# Substitutions in a minibinder against beta-phosphoglucomutase

Target, beta-phosphoglucomutase: MEAGFAVIFDMDGVLIDNFTWHLLAWETFCKKHRKHISAEEFREHVFGGNNPDHLRYIFGNGISDALIQEYSREKESIYRELYRNQIVPVKGLTEFIHQLKKLNIPLAIATSAERENVDFILDAIQCTGIFDVIVDSSMISKGKPDPEVFLKAALLLDKKPENCIIFEDSLKGIEASLRAGMKVVGVATTHYYAELTEAHKVIPDFSGINPPDLEQLLKNS

Starting binder: MLTIEEKKDNAKAIEELLESFGVALIEKAPRHVANGSDTKEEAAETAAKDYEAFVEYLLESFS

This is the structural model for those sequences.
């Protein structure tokens, strides 16, 4: 098995360590709407989820689709304003991605985020155009832990699940990866290392991982 | 122009958001050190930069 595998990255918590900024954006949004959401509630109900589910939790299941769209745009605008000047990639990410590209290993993003946020992040970390496939929230119907987002990324890369490696920071994302039949590396940004033990491998950042480590992971060594 | 009541509401909102951010920093910084991604010095520098950025945002947003 030479360079016949692909690498699929989640975005939030993997390319950038942005959980704190999404939390602050939600809390700022909630203050403007006179709602309170604790950090524990956010982790339990919104971590790894999507904006419609988050807004139904905050405002009740009766919130209209029109308001969900409006409030999602408002919250994401707050997030981009907060984060605009603070964006840095997870340590070692840029070098790792360039090593993968040099070896002609296909790359995808598979994310619950909207395309506008993908473009916002990739521009800021100077990775625009590096990924061969981007699967964003508009391209899927079910959120993690459903494997849809990862299976679609593999399909568009023309790779079988067993030849794909996922990078994920979330418990729901690791579950989705396992359900997709893919190897998964946990990135310990938003969770403690010990919380990610369901992943096939856990890393603190990208500074200590190299393409041969991925080949070894696929060989079930 | 903001009324006195609106200024008091904004001050309370800023206070609560700063408290929440302080909790988030206390959770994030030690986690990164324990996971081995940051030294204590790196985590402290990041926390300070993030706090300053958030204070600036809040002062602009609730002025």
């Amino acid at each position: 098995m030479e360079a016949g595998f692909a690498v699929i990255f989640d975005m939030d918590g993997v390319l950038i360590d942005n959980f704190t900024w999404h939390l602050l954006a939600w809390e700022t949004f909630c203050k403007k709407h006179r709602k309170h959401i604790s950090a524990e509630e956010f982790r339990e109900h919104v971590f790894g989820g999507n904006n419609p589910d988050h807004l139904r939790y905050i405002f009740g299941n009766g919130i209209s689709d029109a308001l969900i769209q409006e409030y999602s745009r408002e919250k994401e605008s707050i997030y981009r304003e907060l984060y605009r000047n603070q964006i840095v990639p997870v340590k070692g990410l840029t070098e790792f991605i360039h090593q993968l590209k040099k070896l002609n290993i296909p790359l995808a993003i598979a994310t619950s985020a909207e395309r506008e946020n993908v473009d916002f992040i990739l521009d800021a970390i100077q990775c625009t155009g590096i990924f061969d496939v981007i699967v964003d929230s508009s391209m899927i119907s079910k959120g993690k832990p459903d494997p849809e987002v990862f299976l679609k990324a593999a399909l568009l890369l023309d790779k079988k699940p067993e030849n794909c490696i996922i990078f994920e920071d979330s418990l729901k994302g690791i579950e989705a990866s396992l359900r997709a039949g893919m190897k998964v590396v946990g990135v310990a940004t938003t969770h403690y290392y010990a919380e990610l033990t369901e992943a096939h491998k856990v890393i603190p950042d990208f500074s200590g991982i190299n393409p041969p480590d991925l080949e070894q992971l696929l060989k079930n060594s | 122009m903001l009324t006195i009541e609106e200024k008091k509401d904004n001050a309370k909102a800023i206070e609560e958001l700063l408290e929440s951010f302080g909790v988030a920093l206390i959770e994030k910084a030690p986690r990164h050190v324990a996971n081995g991604s940051d030294t204590k010095e790196e985590a402290a520098e990041t926390a300070a930069k993030d706090y300053e950025a958030f204070v600036e945002y809040l002062l602009e947003s609730f002025s």

All structures and outcomes described here are computed predictions, plausible but not verified by measurement.

Trial 1. The predicted effect of Phe54→Gly is that binding gets much weaker than in the starting design. Phe54, in the binder's second helix, rests against target Leu24 and Leu82, and the variant has no reliably predicted binding position. Glycine removes the ring and loosens the helix, and this loss of hydrophobic packing is probably too costly when nothing makes up for it.

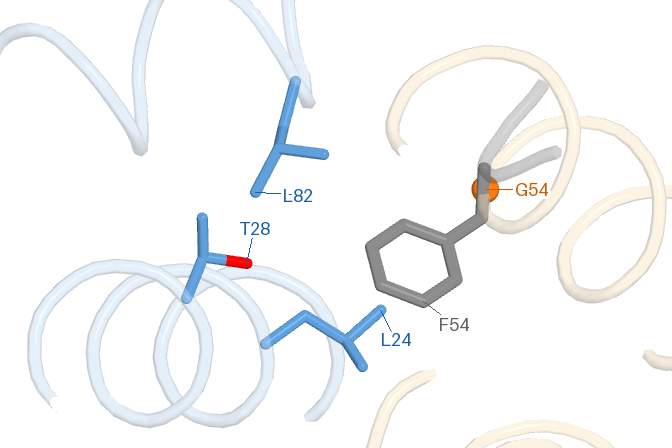
Phe54→Gly laid onto the starting pose near target Leu24, Thr28 and Leu82, with the old side chain gray, the new residue orange and the target's residues blue. Only one of the repeated predictions is pictured each time, with dashes for its possible hydrogen bonds; the description keeps to bonds found in a majority of the models.

Trial 2. The predicted verdict on Lys49→Tyr is greatly reduced binding. Lys49, in the second helix, only grazes target Gln86, yet the tyrosine variant cannot be placed with confidence. So slight a contact does not explain the loss, though a rigid ring may fit less easily than a flexible lysine.

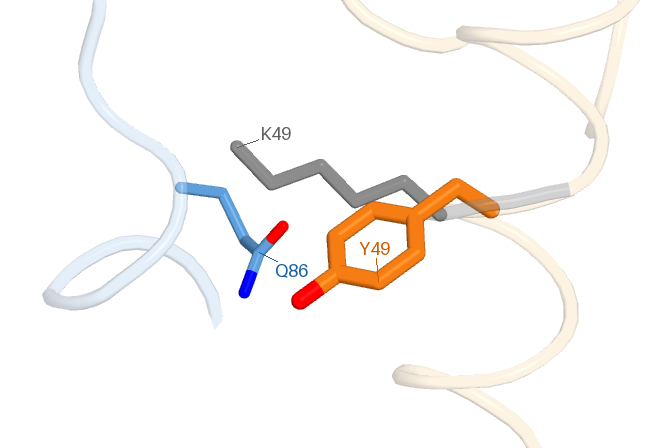
Lys49→Tyr laid onto the starting pose beside target Gln86.

Trial 3. The modelled complex with the Tyr57→Pro variant is far less tight than the starting complex. Tyr57 lies against target Thr28, Glu81 and Leu82, whereas no convincing arrangement emerges with proline. The substitution takes away a broad aromatic surface and a backbone hydrogen bond donor, so it probably harms both the packing and the second helix.

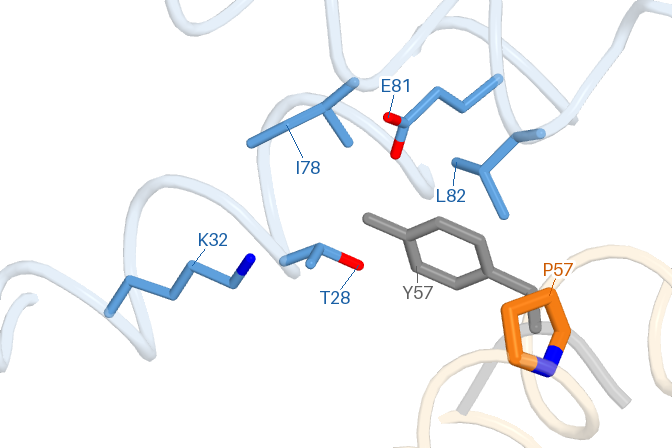
Tyr57→Pro laid onto the starting pose near target Thr28, Ile78, Glu81 and Leu82.

Trial 4. Swap in Ala34→Ser and the binder is expected to end up much weaker. Ala34, late in the first helix, sets its methyl group against target Tyr192. With serine the binding position becomes uncertain, perhaps because a hydroxyl is costly to bury against the ring without a hydrogen bond partner.

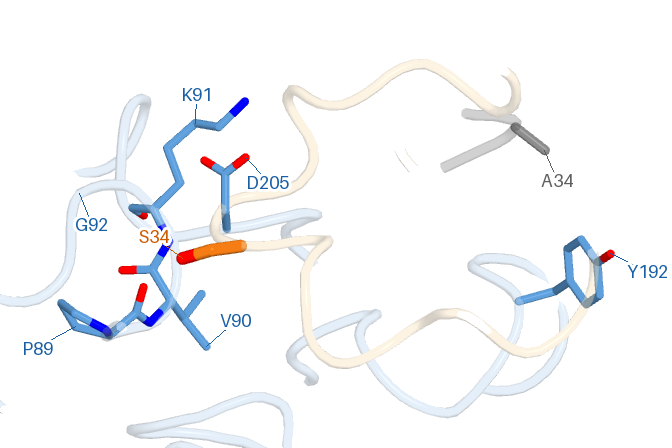
Ala34→Ser laid onto the starting pose near target Lys91, Tyr192 and Asp205.

Trial 5. Asn35→Ile appears, in the model, to impair binding severely. Asn35, at the end of the first helix, hydrogen bonds to the backbone of target Ala188, His191 and Tyr193 and nestles against Tyr192. An isoleucine side chain can make none of those bonds, which plausibly explains why the variant finds no dependable fit.

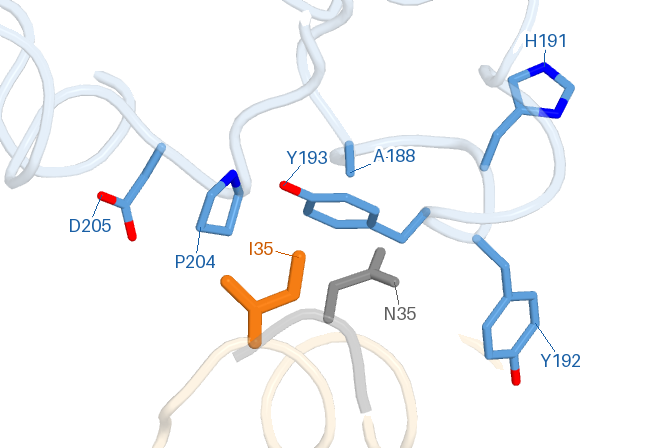
Asn35→Ile laid onto the starting pose near target Ala188, His191, Tyr192 and Tyr193.

Trial 6. Carrying Ala24→Gln, the binder is predicted to bind far worse than the starting design. Ala24, in the first helix, just brushes target Thr20 and Leu23, and the variant's placement is unresolved. Those light contacts say little, but the space may be too narrow for a longer side chain.

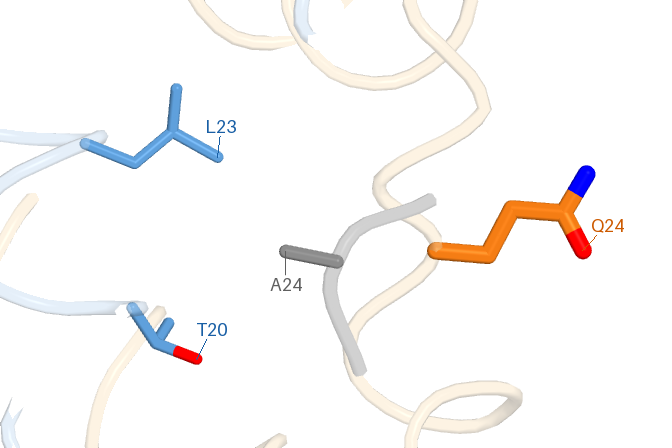
Ala24→Gln laid onto the starting pose near target Thr20 and Leu23.

Trial 7. The predicted effect of Lys28→Tyr + Arg31→Asn + Asn35→Trp is that binding gets much weaker. In the first helix, Lys28 skims target Asp17 and Thr20, while Arg31 hydrogen bonds to the backbone of target Thr189 and lies along Thr190, His191 and Tyr192. The variant yields no trustworthy complex. Losing the bonds from binder Arg31 and Asn35 to this target loop is a reasonable explanation, but the three effects cannot be separated.

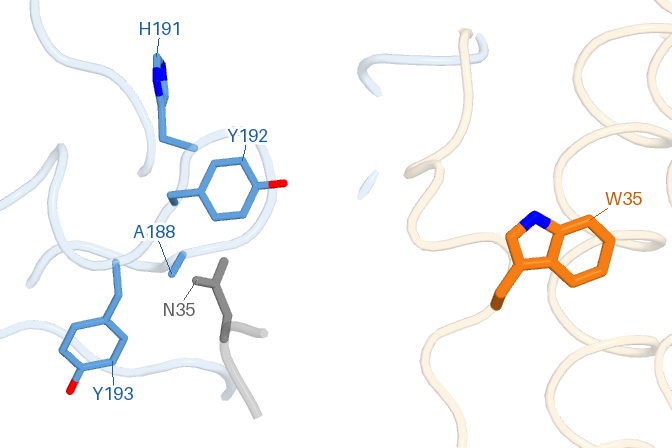
Asn35→Trp laid onto the starting pose near target Ala188, His191, Tyr192 and Tyr193.

Trial 8. The computed verdict on Tyr57→Phe is improved binding. The ring keeps its contacts with target Thr28, Glu81 and Leu82 and adds Ile78, while binder Ser61 gains a backbone hydrogen bond to target Lys32. Without its hydroxyl, the ring probably settles more comfortably on this largely nonpolar patch. This variant becomes the best design so far.

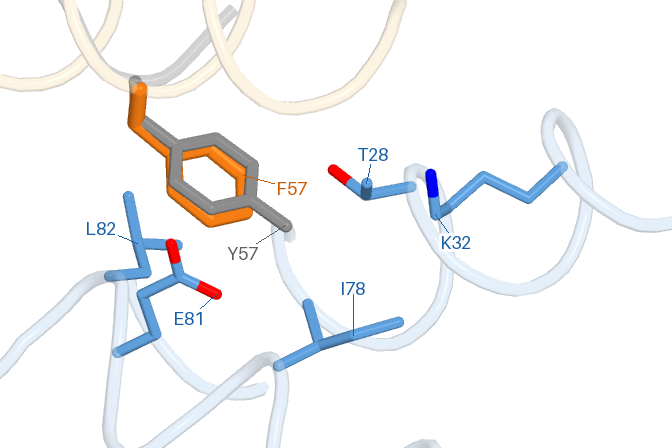
Tyr57→Phe among target Thr28, Lys32, Ile78, Glu81 and Leu82.

Trial 9. The complex with the Asn10→Met + Asp50→Leu + Phe62→Trp variant is predicted to hold far less tightly than that of the best design so far. Beforehand, binder Asn10 has no lasting partner, Asp50 meets target Trp21, and Phe62 meets target Thr28, Lys31 and Lys32. Afterwards no binding position is clear. Tryptophan may be too bulky, but either of the other substitutions could be responsible.

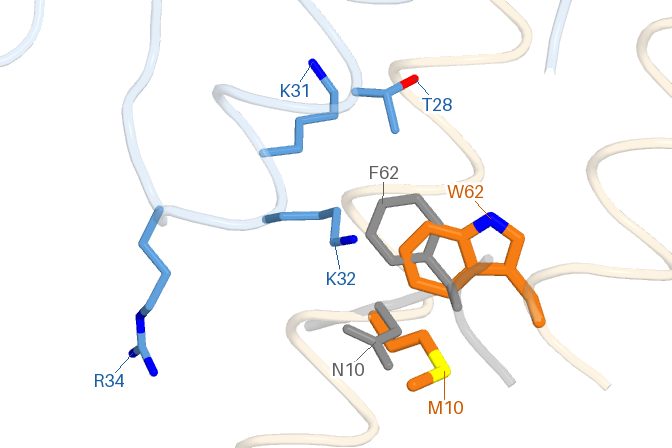
Phe62→Trp and Asn10→Met with target Thr28, Lys31, Lys32 and Arg34.

Trial 10. Swap in Pro30→Lys and the binder ends up much stronger in the model. Both residues barely reach target Tyr192, so direct contact does not explain the gain. More likely, removing proline lets the first helix take a more regular shape. Binder Leu25 and Lys28 now press on target Thr20, although the Glu27 salt bridge to target Arg43, the His32 bond to target Thr189 and the Phe57 contact with target Thr28 are lost. Lys30 is carried forward alongside Phe57.

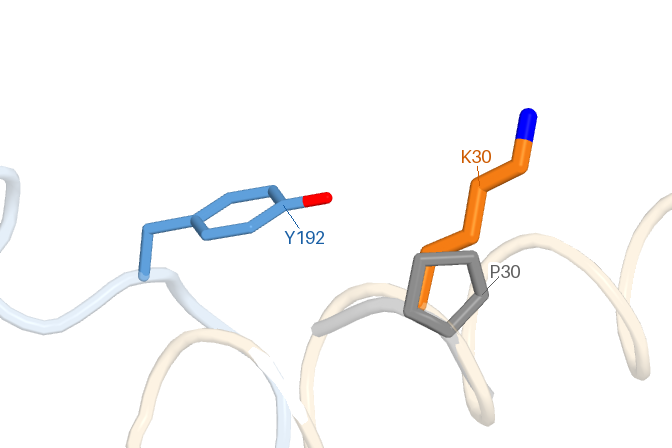
Pro30→Lys beside target Tyr192.

Trial 11. Carrying Ala13→Asp + Leu25→Tyr + Asp50→Phe, the binder is expected to bind worse than the best design so far. Asp13 stays against target Lys31 and adds a salt bridge to target Arg34, and Phe50 reaches target Gln86 as well as Trp21. However, Tyr25 gives up leucine's contact with target Thr20, and binder Phe21 parts from target Thr20 and Trp21. The lost packing along the first helix may outweigh the additions.

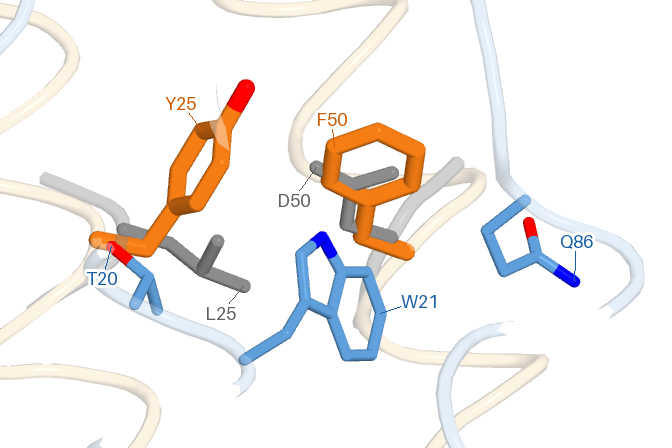
Asp50→Phe and Leu25→Tyr with target Thr20, Trp21 and Gln86.

Trial 12. Lys30→Leu + Asp50→Leu + Phe57→Tyr appears to impair modelled binding. Leu30 remains marginal to target Tyr192, Leu50 adds a contact with target Gln86, and Tyr57 keeps target Glu81 and Leu82. Binder Phe21 and Leu25 both lose target Thr20. Restoring the hydroxyl probably contributes, given trial 8, though its share is not isolated here.

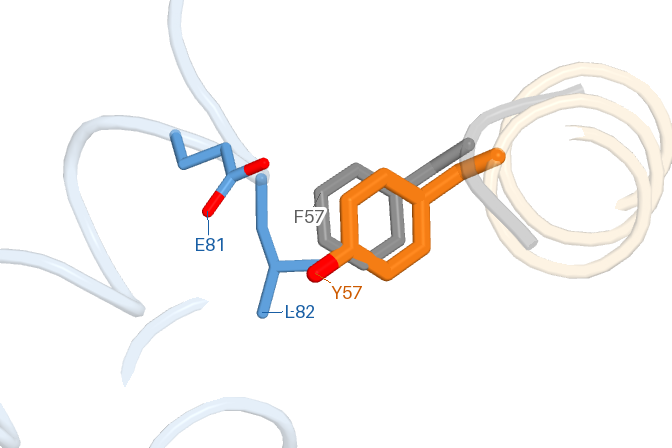
Phe57→Tyr beside target Glu81 and Leu82.

Trial 13. The expected effect of Ala24→Val + Ala34→Val + Asp50→Leu is that binding weakens sharply. Val24 bears on target Thr20 while binder Leu25 and Lys28 lose it. Val34 and Leu50 retain target Tyr192 and Trp21, respectively. Valine is bulkier than alanine and less suited to a helix, so it may disturb the close fit, but no single substitution can be blamed.

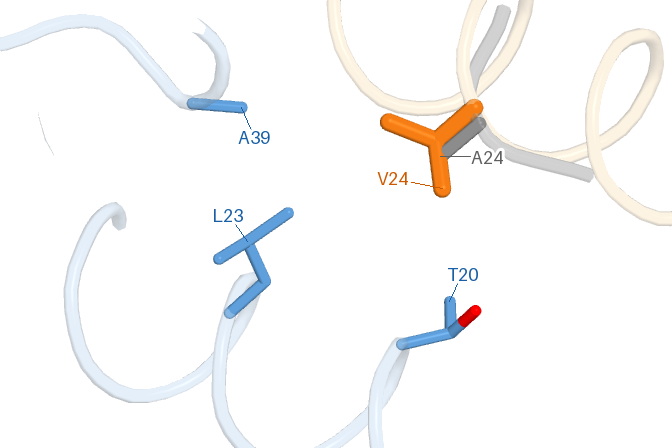
Ala24→Val near target Thr20, Leu23 and Ala39.

Trial 14. The predicted verdict on Asn35→Leu + Asp38→Glu + Phe57→Gly is greatly reduced binding. Leucine cannot reproduce the bonds from Asn35 to the target backbone, and glycine removes the ring that covers target Glu81 and Leu82. In the binder's loop, Glu38 keeps the charge that pairs with target Lys91 but lengthens its reach. The variant cannot be positioned reliably, perhaps because two separate anchors go at once.

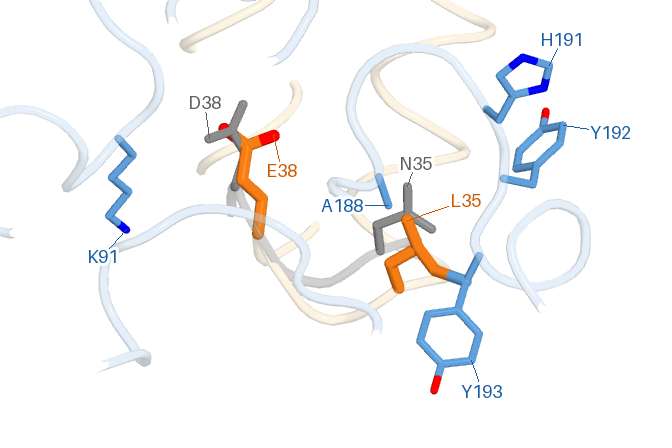
Asn35→Leu and Asp38→Glu with target Lys91, Ala188, His191, Tyr192 and Tyr193.

Trial 15. The modelled complex with the Asp9→Gln variant is about as tight as that of the best design so far. Early in the first helix, a salt bridge to target Arg34 becomes a hydrogen bond, and elsewhere binder Phe57 loses target Glu81. A neutral polar partner seems to serve the arginine about as well as a charged one. Asp9 stays.

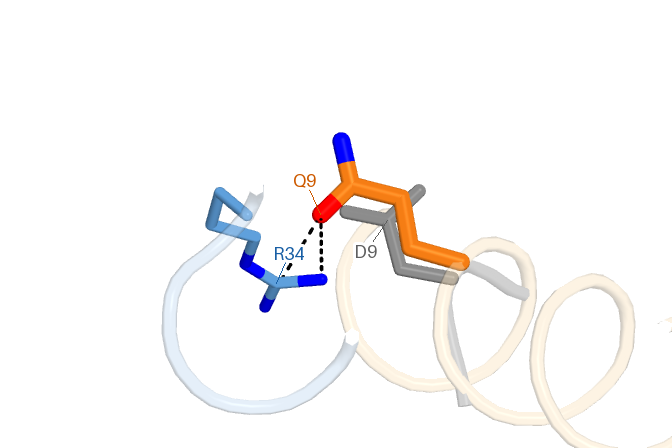
Asp9→Gln beside target Arg34.

Trial 16. Swap in Lys12→Ile + Leu17→Ile + Asp50→Glu and the binder is predicted to end up much weaker. Position 12 has no persistent target contact either way, and Glu50 still meets target Trp21. Ile17, in the first helix, keeps target Glu27 and Lys31 but loses Thr28. Binder Lys28 also leaves target Thr20, and Phe54 leaves target Leu82, suggesting a looser fit along both helices.

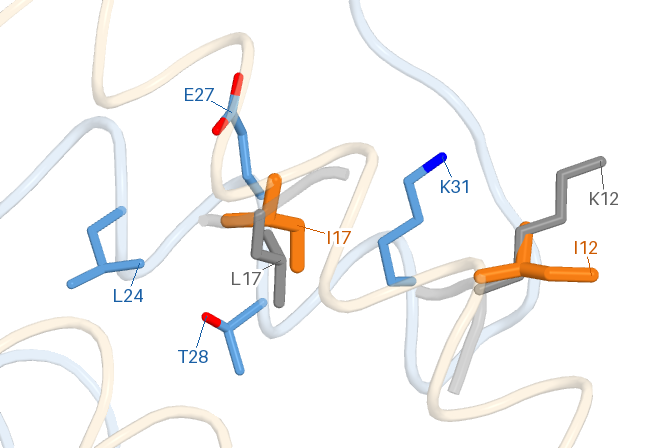
Leu17→Ile and Lys12→Ile with target Leu24, Glu27, Thr28 and Lys31.

Trial 17. Carrying Leu17→Ile alone, the binder is computed to bind worse than the best design so far. Position 17 again loses target Thr28, while binder Phe21 and Phe54 lose target Trp21 and Leu82, respectively. Branching closer to the backbone probably shifts the packing, and new contacts from binder Phe57 and Phe62 seem not to compensate. The larger drop in trial 16 suggests that its other substitutions carry a further cost.

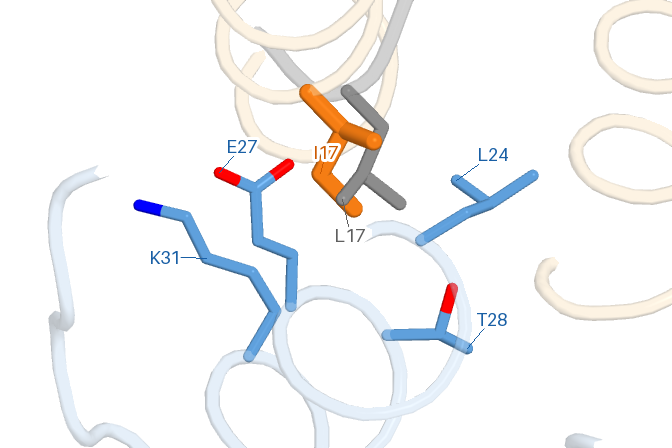
Leu17→Ile near target Leu24, Glu27, Thr28 and Lys31.

Trial 18. Leu17→Ile + Phe54→Gly + Ser61→Phe appears, in the model, to improve binding. Ile17 again lacks target Thr28, and Gly54 hardly reaches target Leu24. Where Ser61 has no steady contact, however, Phe61 lies against target Thr28, Lys32 and Ile78. Binder Ala53 gains target Trp21, Phe57 regains target Thr28, and His32 recovers its bond to target Thr189. Two of these substitutions are unfavorable alone, so the new ring may compensate for them, or the space left at position 54 may let the second helix settle differently. No trial isolates Phe61, and all three are kept.

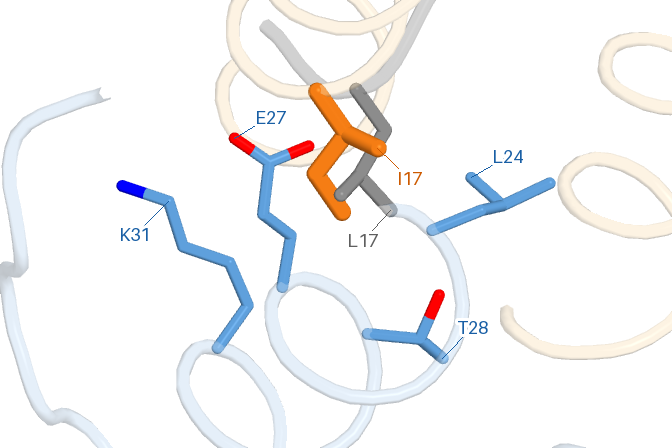
Leu17→Ile with target Leu24, Glu27, Thr28 and Lys31.

The best design overall comes from trial 18. It carries Leu17→Ile + Pro30→Lys + Phe54→Gly + Tyr57→Phe + Ser61→Phe, has a confidently modelled interface, and is predicted to bind far better than the starting design.

Final binder: MLTIEEKKDNAKAIEEILESFGVALIEKAKRHVANGSDTKEEAAETAAKDYEAGVEFLLEFFS

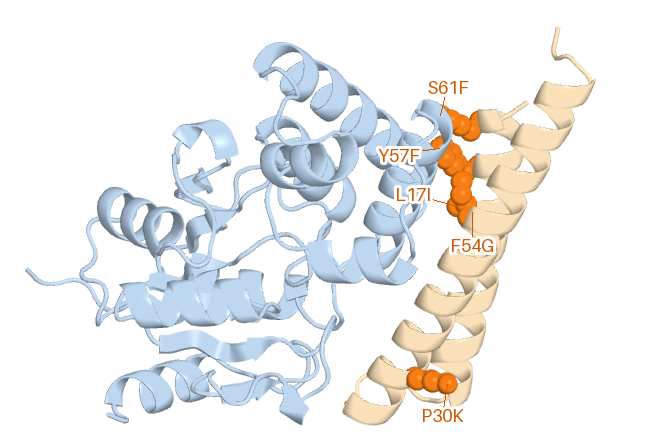
The whole final complex, with the target pale blue, the binder pale orange and the side chains that differ from the start as orange spheres.

Against this target, the predictions favor a binder that offers polar groups to the loops and nonpolar surface to the helices. Binder Arg31, His32 and Asn35 hydrogen bond to the target backbone between Ala188 and Tyr193, and every variant replacing Asn35 fares much worse. Acidic side chains at binder positions 38 and 42 pair with target Lys91, though neither is tested alone.

Along the helices, binder Phe21 and Leu25 cover the area around target Thr20, while Phe57, Leu58, Phe61 and Phe62 gather around target Thr28. The predictions prefer phenylalanine to tyrosine at binder position 57, lysine to proline at 30, and small alanines at 24 and 34. They disfavor proline at 57 and tyrosine at 49, and no combination replacing Asp50 helps. Ile17 and Gly54 are favored only in combination with Phe61, and are best avoided as single substitutions.